Q: How does a binder hold on to a surface where greasy side chains lie among hydroxyls and acids? The target is a flavin reductase-like, FMN-binding protein, and the starting design is an 85-residue minibinder.

Target: MCGRWATGVAVVTGRDTDGSPLGMAVNSFTSLSLTPPLILFCPGLSSSTWPGIRATGRFAVNILGAEQAALAGAFARSGGPKFDGVELDSLPDGLPALRGAIARLVCDIEEIHPGGDHEIVVGRVTHTVQDERPPLLFYRGRTSPMTSS

Starting binder: SRSQERLIQAKLKVKYKVFRRTVERKGLDPSDPPSEEARFFYLAVFNVLDPDAAPDYSEETIRRVLRAFREGTGNPAALREILNS

In silico complex, binder last:
Amino acid sequence: MCGRWATGVAVVTGRDTDGSPLGMAVNSFTSLSLTPPLILFCPGLSSSTWPGIRATGRFAVNILGAEQAALAGAFARSGGPKFDGVELDSLPDGLPALRGAIARLVCDIEEIHPGGDHEIVVGRVTHTVQDERPPLLFYRGRTSPMTSS
Amino acid sequence: SRSQERLIQAKLKVKYKVFRRTVERKGLDPSDPPSEEARFFYLAVFNVLDPDAAPDYSEETIRRVLRAFREGTGNPAALREILNS
Repeated sequence: MCGRWATGVAVVTGRDTDGSPLGMAVNSFTSLSLTPPLILFCPGLSSSTWPGIRATGRFAVNILGAEQAALAGAFARSGGPKFDGVELDSLPDGLPALRGAIARLVCDIEEIHPGGDHEIVVGRVTHTVQDERPPLLFYRGRTSPMTSS
Repeated sequence: SRSQERLIQAKLKVKYKVFRRTVERKGLDPSDPPSEEARFFYLAVFNVLDPDAAPDYSEETIRRVLRAFREGTGNPAALREILNS
């Protein structure tokens, strides 16, 4: 339970206005508030993907498991066919999510702040799905008191 | 890098702004928040500054971090000095 909101690698997904899936890896995802449930991540201003997601005001955060480093790498690269061979689930509002992600957070954009060569995006979580597989994210240096093995 | 440090500082500023707003909406005093809210904010700050280390949970360290933000001195260098003291 605690430790699910670690800093680390996550994939932010959305849907372009033409219905095409969009996705980008972020290394800045973190929890911001539990009540209300808020998260924060920092897309780069040079991203070719973020503007499309930003325009819709909605996105999913896909927390990857420890065995999904290659998938994270695919979404960290500029260009190329990011979604080739990627299985997607459709979340309640048609928002795409990565099948097999260990947690999925559906978010509305709440605030956007300047961050130099990045923006700082505050998202309000409206829906979550989680499982118990180890995350790819940071908390490896210290385990949660509620987690063992 | 200077670019990375500026982003860290901006993230901390946003986290504090949201913390204040959240605490105030609960009818609580952000200058003297209950232990649960204080610890959550402290952990969020610690994770930005030193994500690989085990946090120090002493009440004194947490209070010093909160004071730094309250006084407008919650920059990354000052906070790291508090965490290393």

A: It has to cover the nonpolar patches while giving polar groups partners to replace water. In the starting model, the binder's first helix lies across target Leu32, Leu40 and Ile120 and reaches Glu110 and Glu111, while its second helix meets target residues Leu32 to Leu34. All structures and binding effects here are computed, not measured.

Q: Each step is compared with the reference, the best design so far. Do L7H, R21N and A53Y make a better or a worse binder?

A: A far worse one, by prediction. Binder Leu7 rests against target Cys42, Gly115, His118 and Ile120, and binder Arg21 forms salt bridges with target Glu110 and Glu111. Ala53, in a binder loop, has no stable contact. The variant cannot be placed reliably, plausibly because it gives up both a hydrophobic contact and a charge pairing.

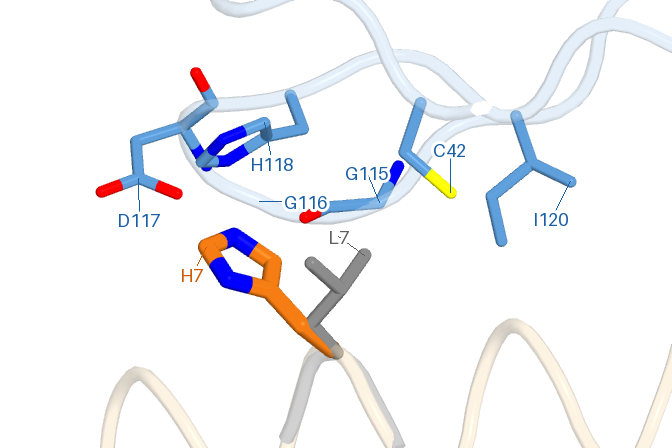
L7H overlaid on the reference pose near target Cys42, His118 and Ile120, with the old side chain gray, the new one orange and target residues blue. Here and below, any dashes link polar atoms that lie close in one sampled model; the text goes by what most predictions agree on, which may be fewer bonds.

Q: V14F with A54D would impair recognition of the target. True?

A: True, predicted recognition falls sharply. Val14, on the first helix, sits against target His113 and Ile120, while the binder's loop residue Ala54 only grazes target Arg142. No dependable pose emerges. Phenylalanine may be too bulky for valine's space, though the added acid could also matter.

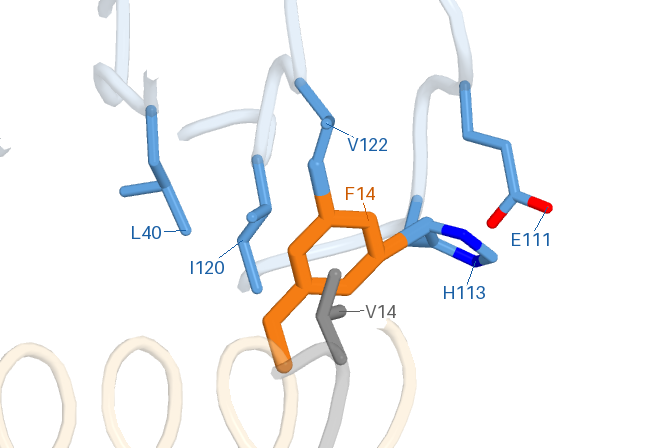
V14F beside target Leu40, His113 and Ile120.

Q: Is the variant with P51I and D52E a stronger binder?

A: No, it is predicted to bind about as well. In this binder loop, position 51 loses a faint touch on target Thr7, and Glu52 reaches target Arg140 where Asp52 has no lasting partner. The pose shifts, and the starting design remains the reference.

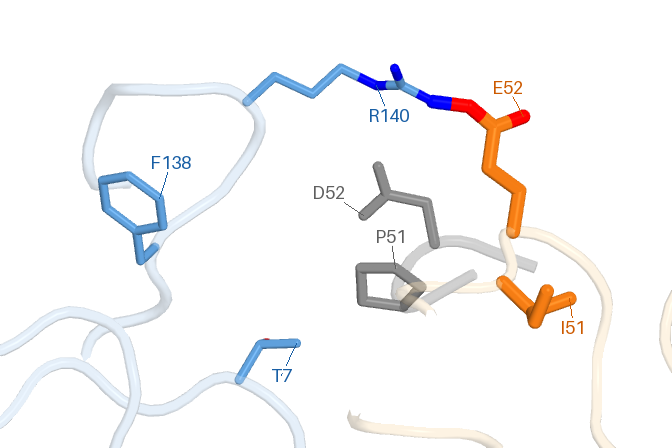
P51I and D52E with target Thr7, Phe138 and Arg140.

Q: Are R21H and T22N together harmful or helpful?

A: Very harmful, the model suggests. Histidine is shorter than arginine and mostly neutral, so it probably cannot keep the bridges to target Glu110 and Glu111. Binder Thr22 only brushes target Ser33, Thr35 and Pro36, and with the variant's placement uncertain, its replacement cannot be judged separately.

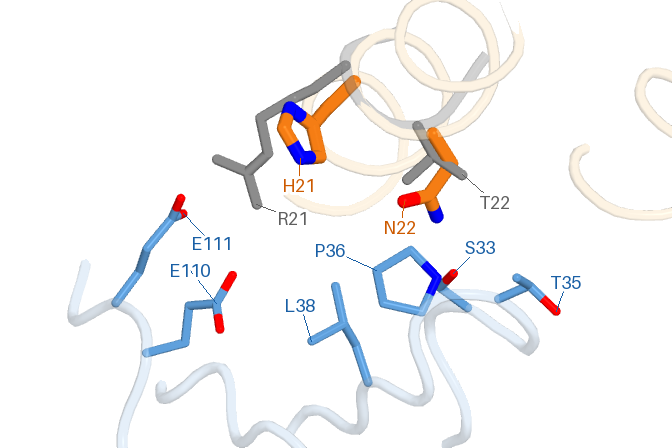
R21H and T22N overlaid on the reference pose near target Ser33, Glu110 and Glu111.

Q: What do N47V, P51N and D52N do to binding?

A: They weaken predicted binding. Binder Asn47, on the second helix, and Asp52 have no persistent contacts, and Pro51 only skims target Thr7. The variant has no trustworthy pose, and these sparse contacts do not explain the loss.

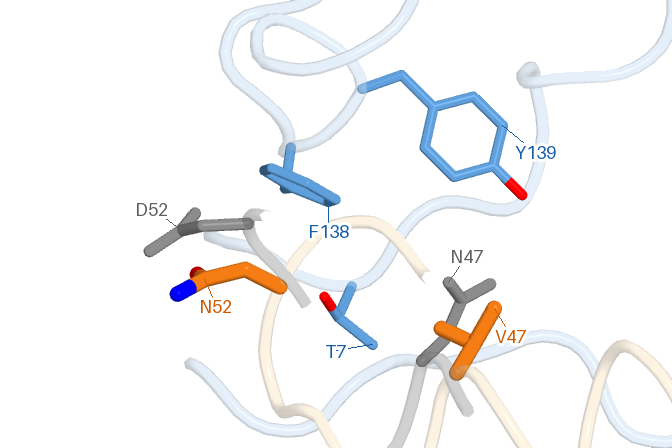
N47V and D52N overlaid on the reference pose near target Thr7, Phe138 and Tyr139.

Q: Is the binder better or worse with K11E, V18A and R21H?

A: Much worse in the prediction. All three are first-helix contacts: Lys11 lies along target Leu40, Cys42 and Ile120, Val18 meets target Leu32, and Arg21 pairs with the target's glutamates. No convincing complex forms, perhaps from the combined cost of reversing a charge, shrinking a nonpolar contact and removing the arginine.

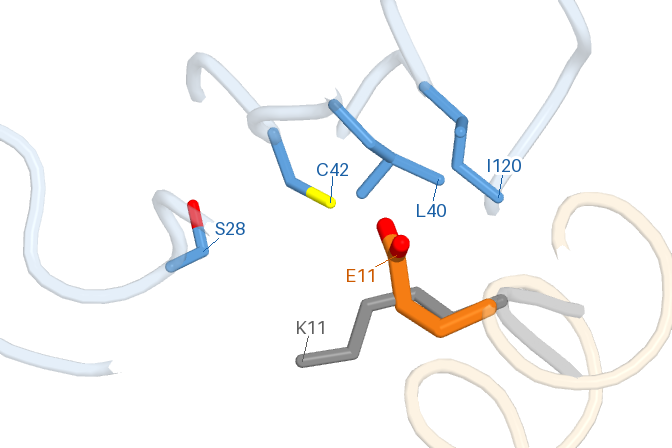
K11E overlaid on the reference pose near target Leu40, Cys42 and Ile120.

Q: T22N with D52N would impair recognition. Is that true?

A: Not true; predicted recognition improves greatly, and this becomes the reference. Binder Asn22 hydrogen-bonds to target Ser33, which threonine only brushes, while binder Asn52 lightly touches target Arg140. Binder Lys17 also gains a salt bridge to target Glu111. The amide's longer reach to the serine is an attractive explanation, but neither substitution is tested alone.

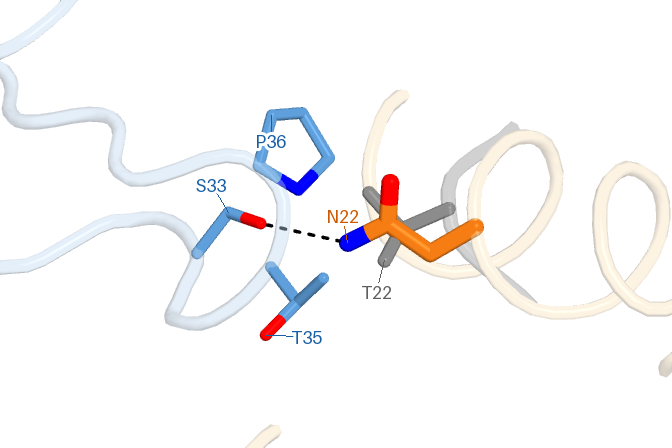
T22N beside target Ser33, Thr35 and Pro36.

Q: Does the variant with F40L and P55Y bind more strongly?

A: No, it is modelled as far weaker. On the second helix, Phe40 covers target Leu32, Ser33 and Leu34, whereas leucine reaches only Leu34. Binder loop position 55 makes no steady contact either way, so the lost coverage is the likelier cause.

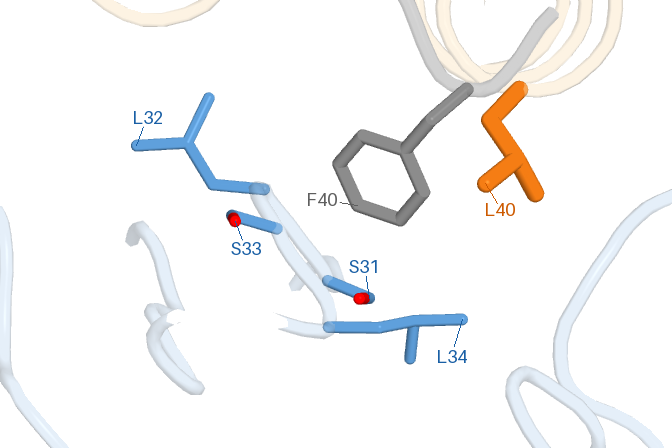
F40L beside target Leu32, Ser33 and Leu34.

Q: Is the combination of A10K, N22Q and F40A harmful or helpful?

A: Severely harmful, according to the prediction, with no reliable placement. Ala10, on the first helix, sits just within reach of target Pro114, Gly115 and Ile120, where lysine adds bulk and charge. Glutamine may overshoot the bond to target Ser33, and alanine removes the binder's Phe40 ring. Any of these could contribute.

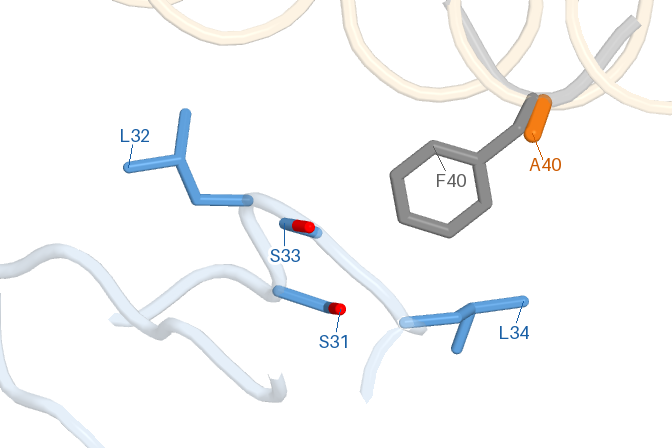
F40A overlaid on the reference pose near target Leu32, Ser33 and Leu34.

Q: What happens to binding with A10G, R21Y and F40W?

A: Computed binding weakens greatly, and the pose is unresolved. Glycine can loosen a helix, tyrosine cannot replace binder Arg21's salt bridge to target Glu111, and tryptophan may fit poorly where phenylalanine covers target Leu32 to Leu34. Their shares cannot be separated.

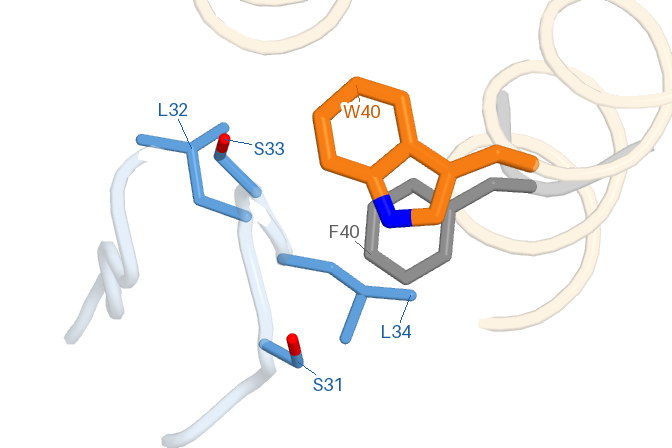
F40W overlaid on the reference pose near target Ser31 to Leu34.

Q: Do F40V and N47S give a better or a worse binder?

A: A far worse predicted binder, without a credible pose. Valine is smaller than phenylalanine and less suited to a helix, so it probably covers less of target Leu32 to Leu34. Binder Asn47 only grazes target Phe138 and Arg140 in this reference, but shortening it may matter too.

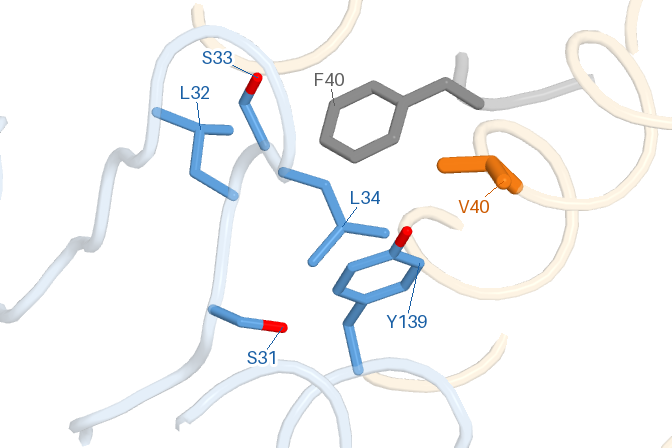
F40V with target Leu32, Leu34 and Tyr139.

Q: True or false: S3Y with N22Y would impair recognition?

A: True, modelled recognition is badly impaired. Binder Ser3, early in the first helix, hydrogen-bonds to target Asp117, and binder Asn22 to target Ser33. The variant's position is uncertain. Tyrosine can form hydrogen bonds, but its ring likely puts the hydroxyl too far out for these partners.

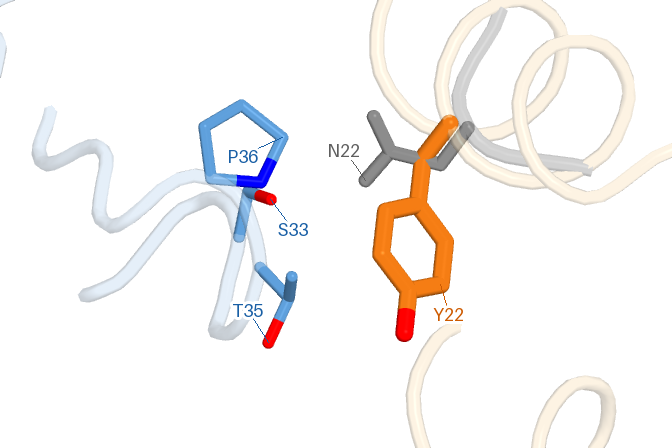
N22Y overlaid on the reference pose near target Ser33, Thr35 and Pro36.

Q: Is the A10W and V14H variant a stronger binder?

A: No, it is expected to be much weaker. These binder positions lie one helical turn apart, both near target Ile120, with Val14 also against target His113. No clear pose results. Two rings may crowd that surface, and histidine brings polarity to a nonpolar contact.

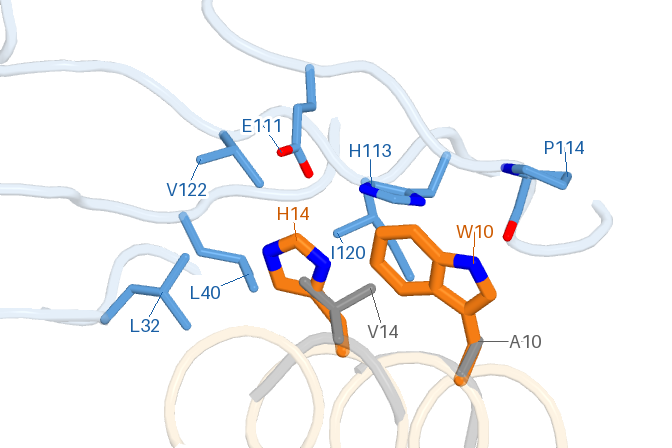
A10W and V14H overlaid on the reference pose near target His113, Pro114 and Ile120.

Q: Does N22T with N52G harm or help?

A: It does great harm to predicted binding. Binder Thr22 leans on target Pro36 instead of bonding to Ser33, and binder position 52 trades a faint contact with target Arg140 for one with Tyr139. As the pose shifts, binder Lys26 meets target Thr35, but binder Lys17 loses its bridge to target Glu111. This supports a role for Asn22, although glycine may also loosen the loop.

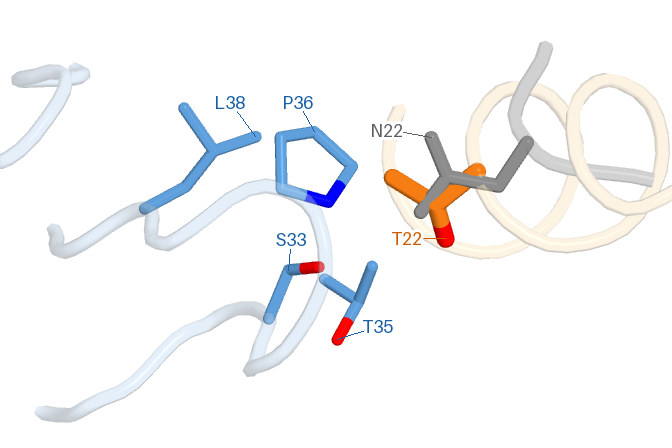
N22T beside target Ser33, Thr35 and Pro36.

Q: What do K15I, E24R and F40Q do to binding?

A: They strengthen predicted binding, and all three carry forward into the reference. On the first helix, Ile15 gives up lysine's hydrogen bond to target Thr30 but stays against target Leu32, a natural partner for a nonpolar side chain. Binder position 24 has no stable contact before or after. Binder Gln40 keeps only target Leu34.

The pose shifts, bringing binder Ala44 onto target Leu32 and letting binder Asn47 contact and hydrogen-bond to target Thr30, while binder Lys17 loses its salt bridge. The new contacts may explain why losing the Phe40 ring is tolerated here, but no single substitution can take the credit.

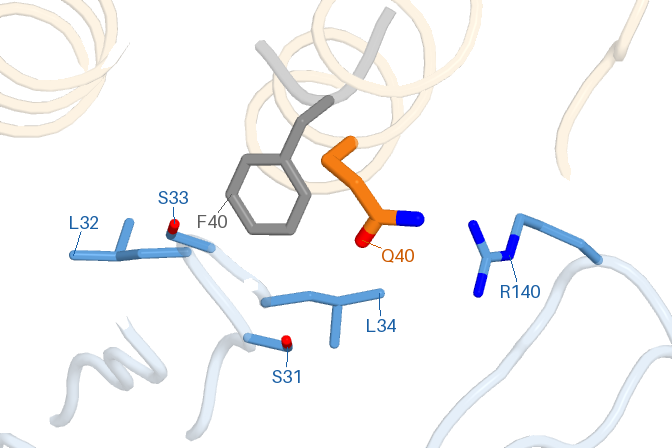
F40Q with target Leu32, Leu34 and Arg140.

Q: Do A10Y, E36D and L43V make this binder better or worse?

A: Worse, as computed. Binder Tyr10 presses on target Pro114, Gly115, Gly116 and Ile120, a patch alanine hardly reaches. However, the pose moves: binder Leu7 loses target Gly115 and Ile120, and binder Lys11 also loses Ile120. On the second helix, position 36 loses a light touch on target Leu34, and position 43 still lacks a steady partner. The tyrosine may gain its contacts by displacing its neighbours.

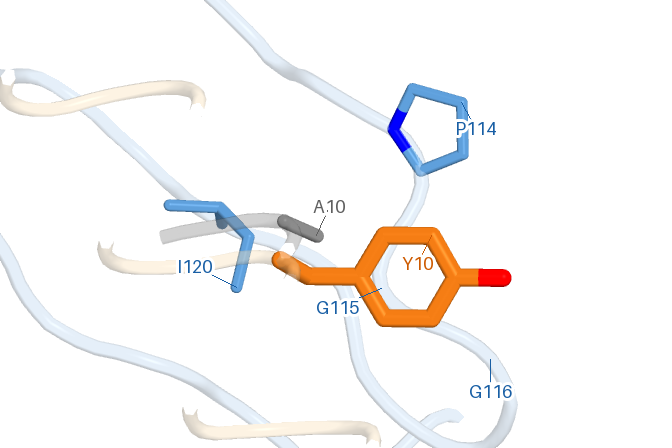
A10Y beside target Pro114, Gly115, Gly116 and Ile120.

Q: Which design is best overall?

A: The one carrying T22N and D52N together with K15I, E24R and F40Q. It is predicted to be far better than the start, and its interface is modelled with confidence.

Final binder: SRSQERLIQAKLKVIYKVFRRNVRRKGLDPSDPPSEEARQFYLAVFNVLDPNAAPDYSEETIRRVLRAFREGTGNPAALREILNS

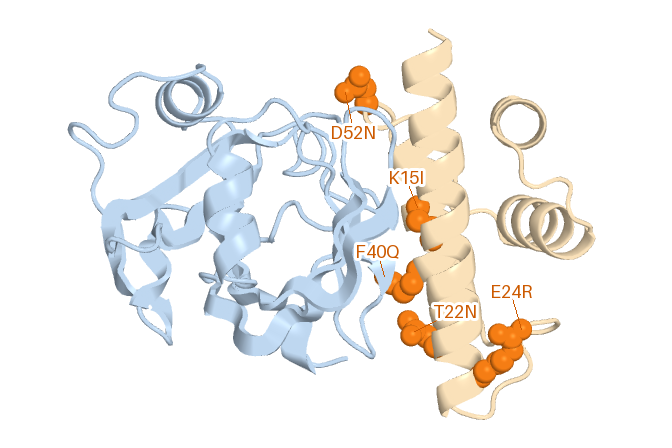
The final complex, with the target pale blue, the binder pale orange and side chains that differ from the start as orange spheres.

Q: What does this target want from a binder?

A: The predictions favor a helix with a stripe of aliphatic side chains. Binder Leu7, the hydrocarbon stem of Lys11, and Val14 surround target Ile120, while binder Ile15 and Val18 cover target Leu32. Further along, they favor polar partners of suitable reach: binder Arg21 for target Glu110 and Glu111, binder Asn22 for target Ser33, and binder Lys26 for the backbone of target Thr35.

On the second helix, they favor either Phe40 across target Leu32 to Leu34 or, in the shifted pose that accompanies Ile15 and Arg24, Gln40 supported by a small Ala44 on target Leu32 and Asn47 bonded to target Thr30. Binder Tyr57 adds a hydrogen bond to the backbone of target Gly141, while binder Arg25 lies near target Arg124, a possible repulsion.

The predictions disfavor designs with rings at binder positions 10 or 14, histidine at 7, an acid at 11, replacements for Arg21 or Asn22, or loss of Phe40 without compensating contacts. Because every step combines substitutions, these preferences for individual positions remain inferences.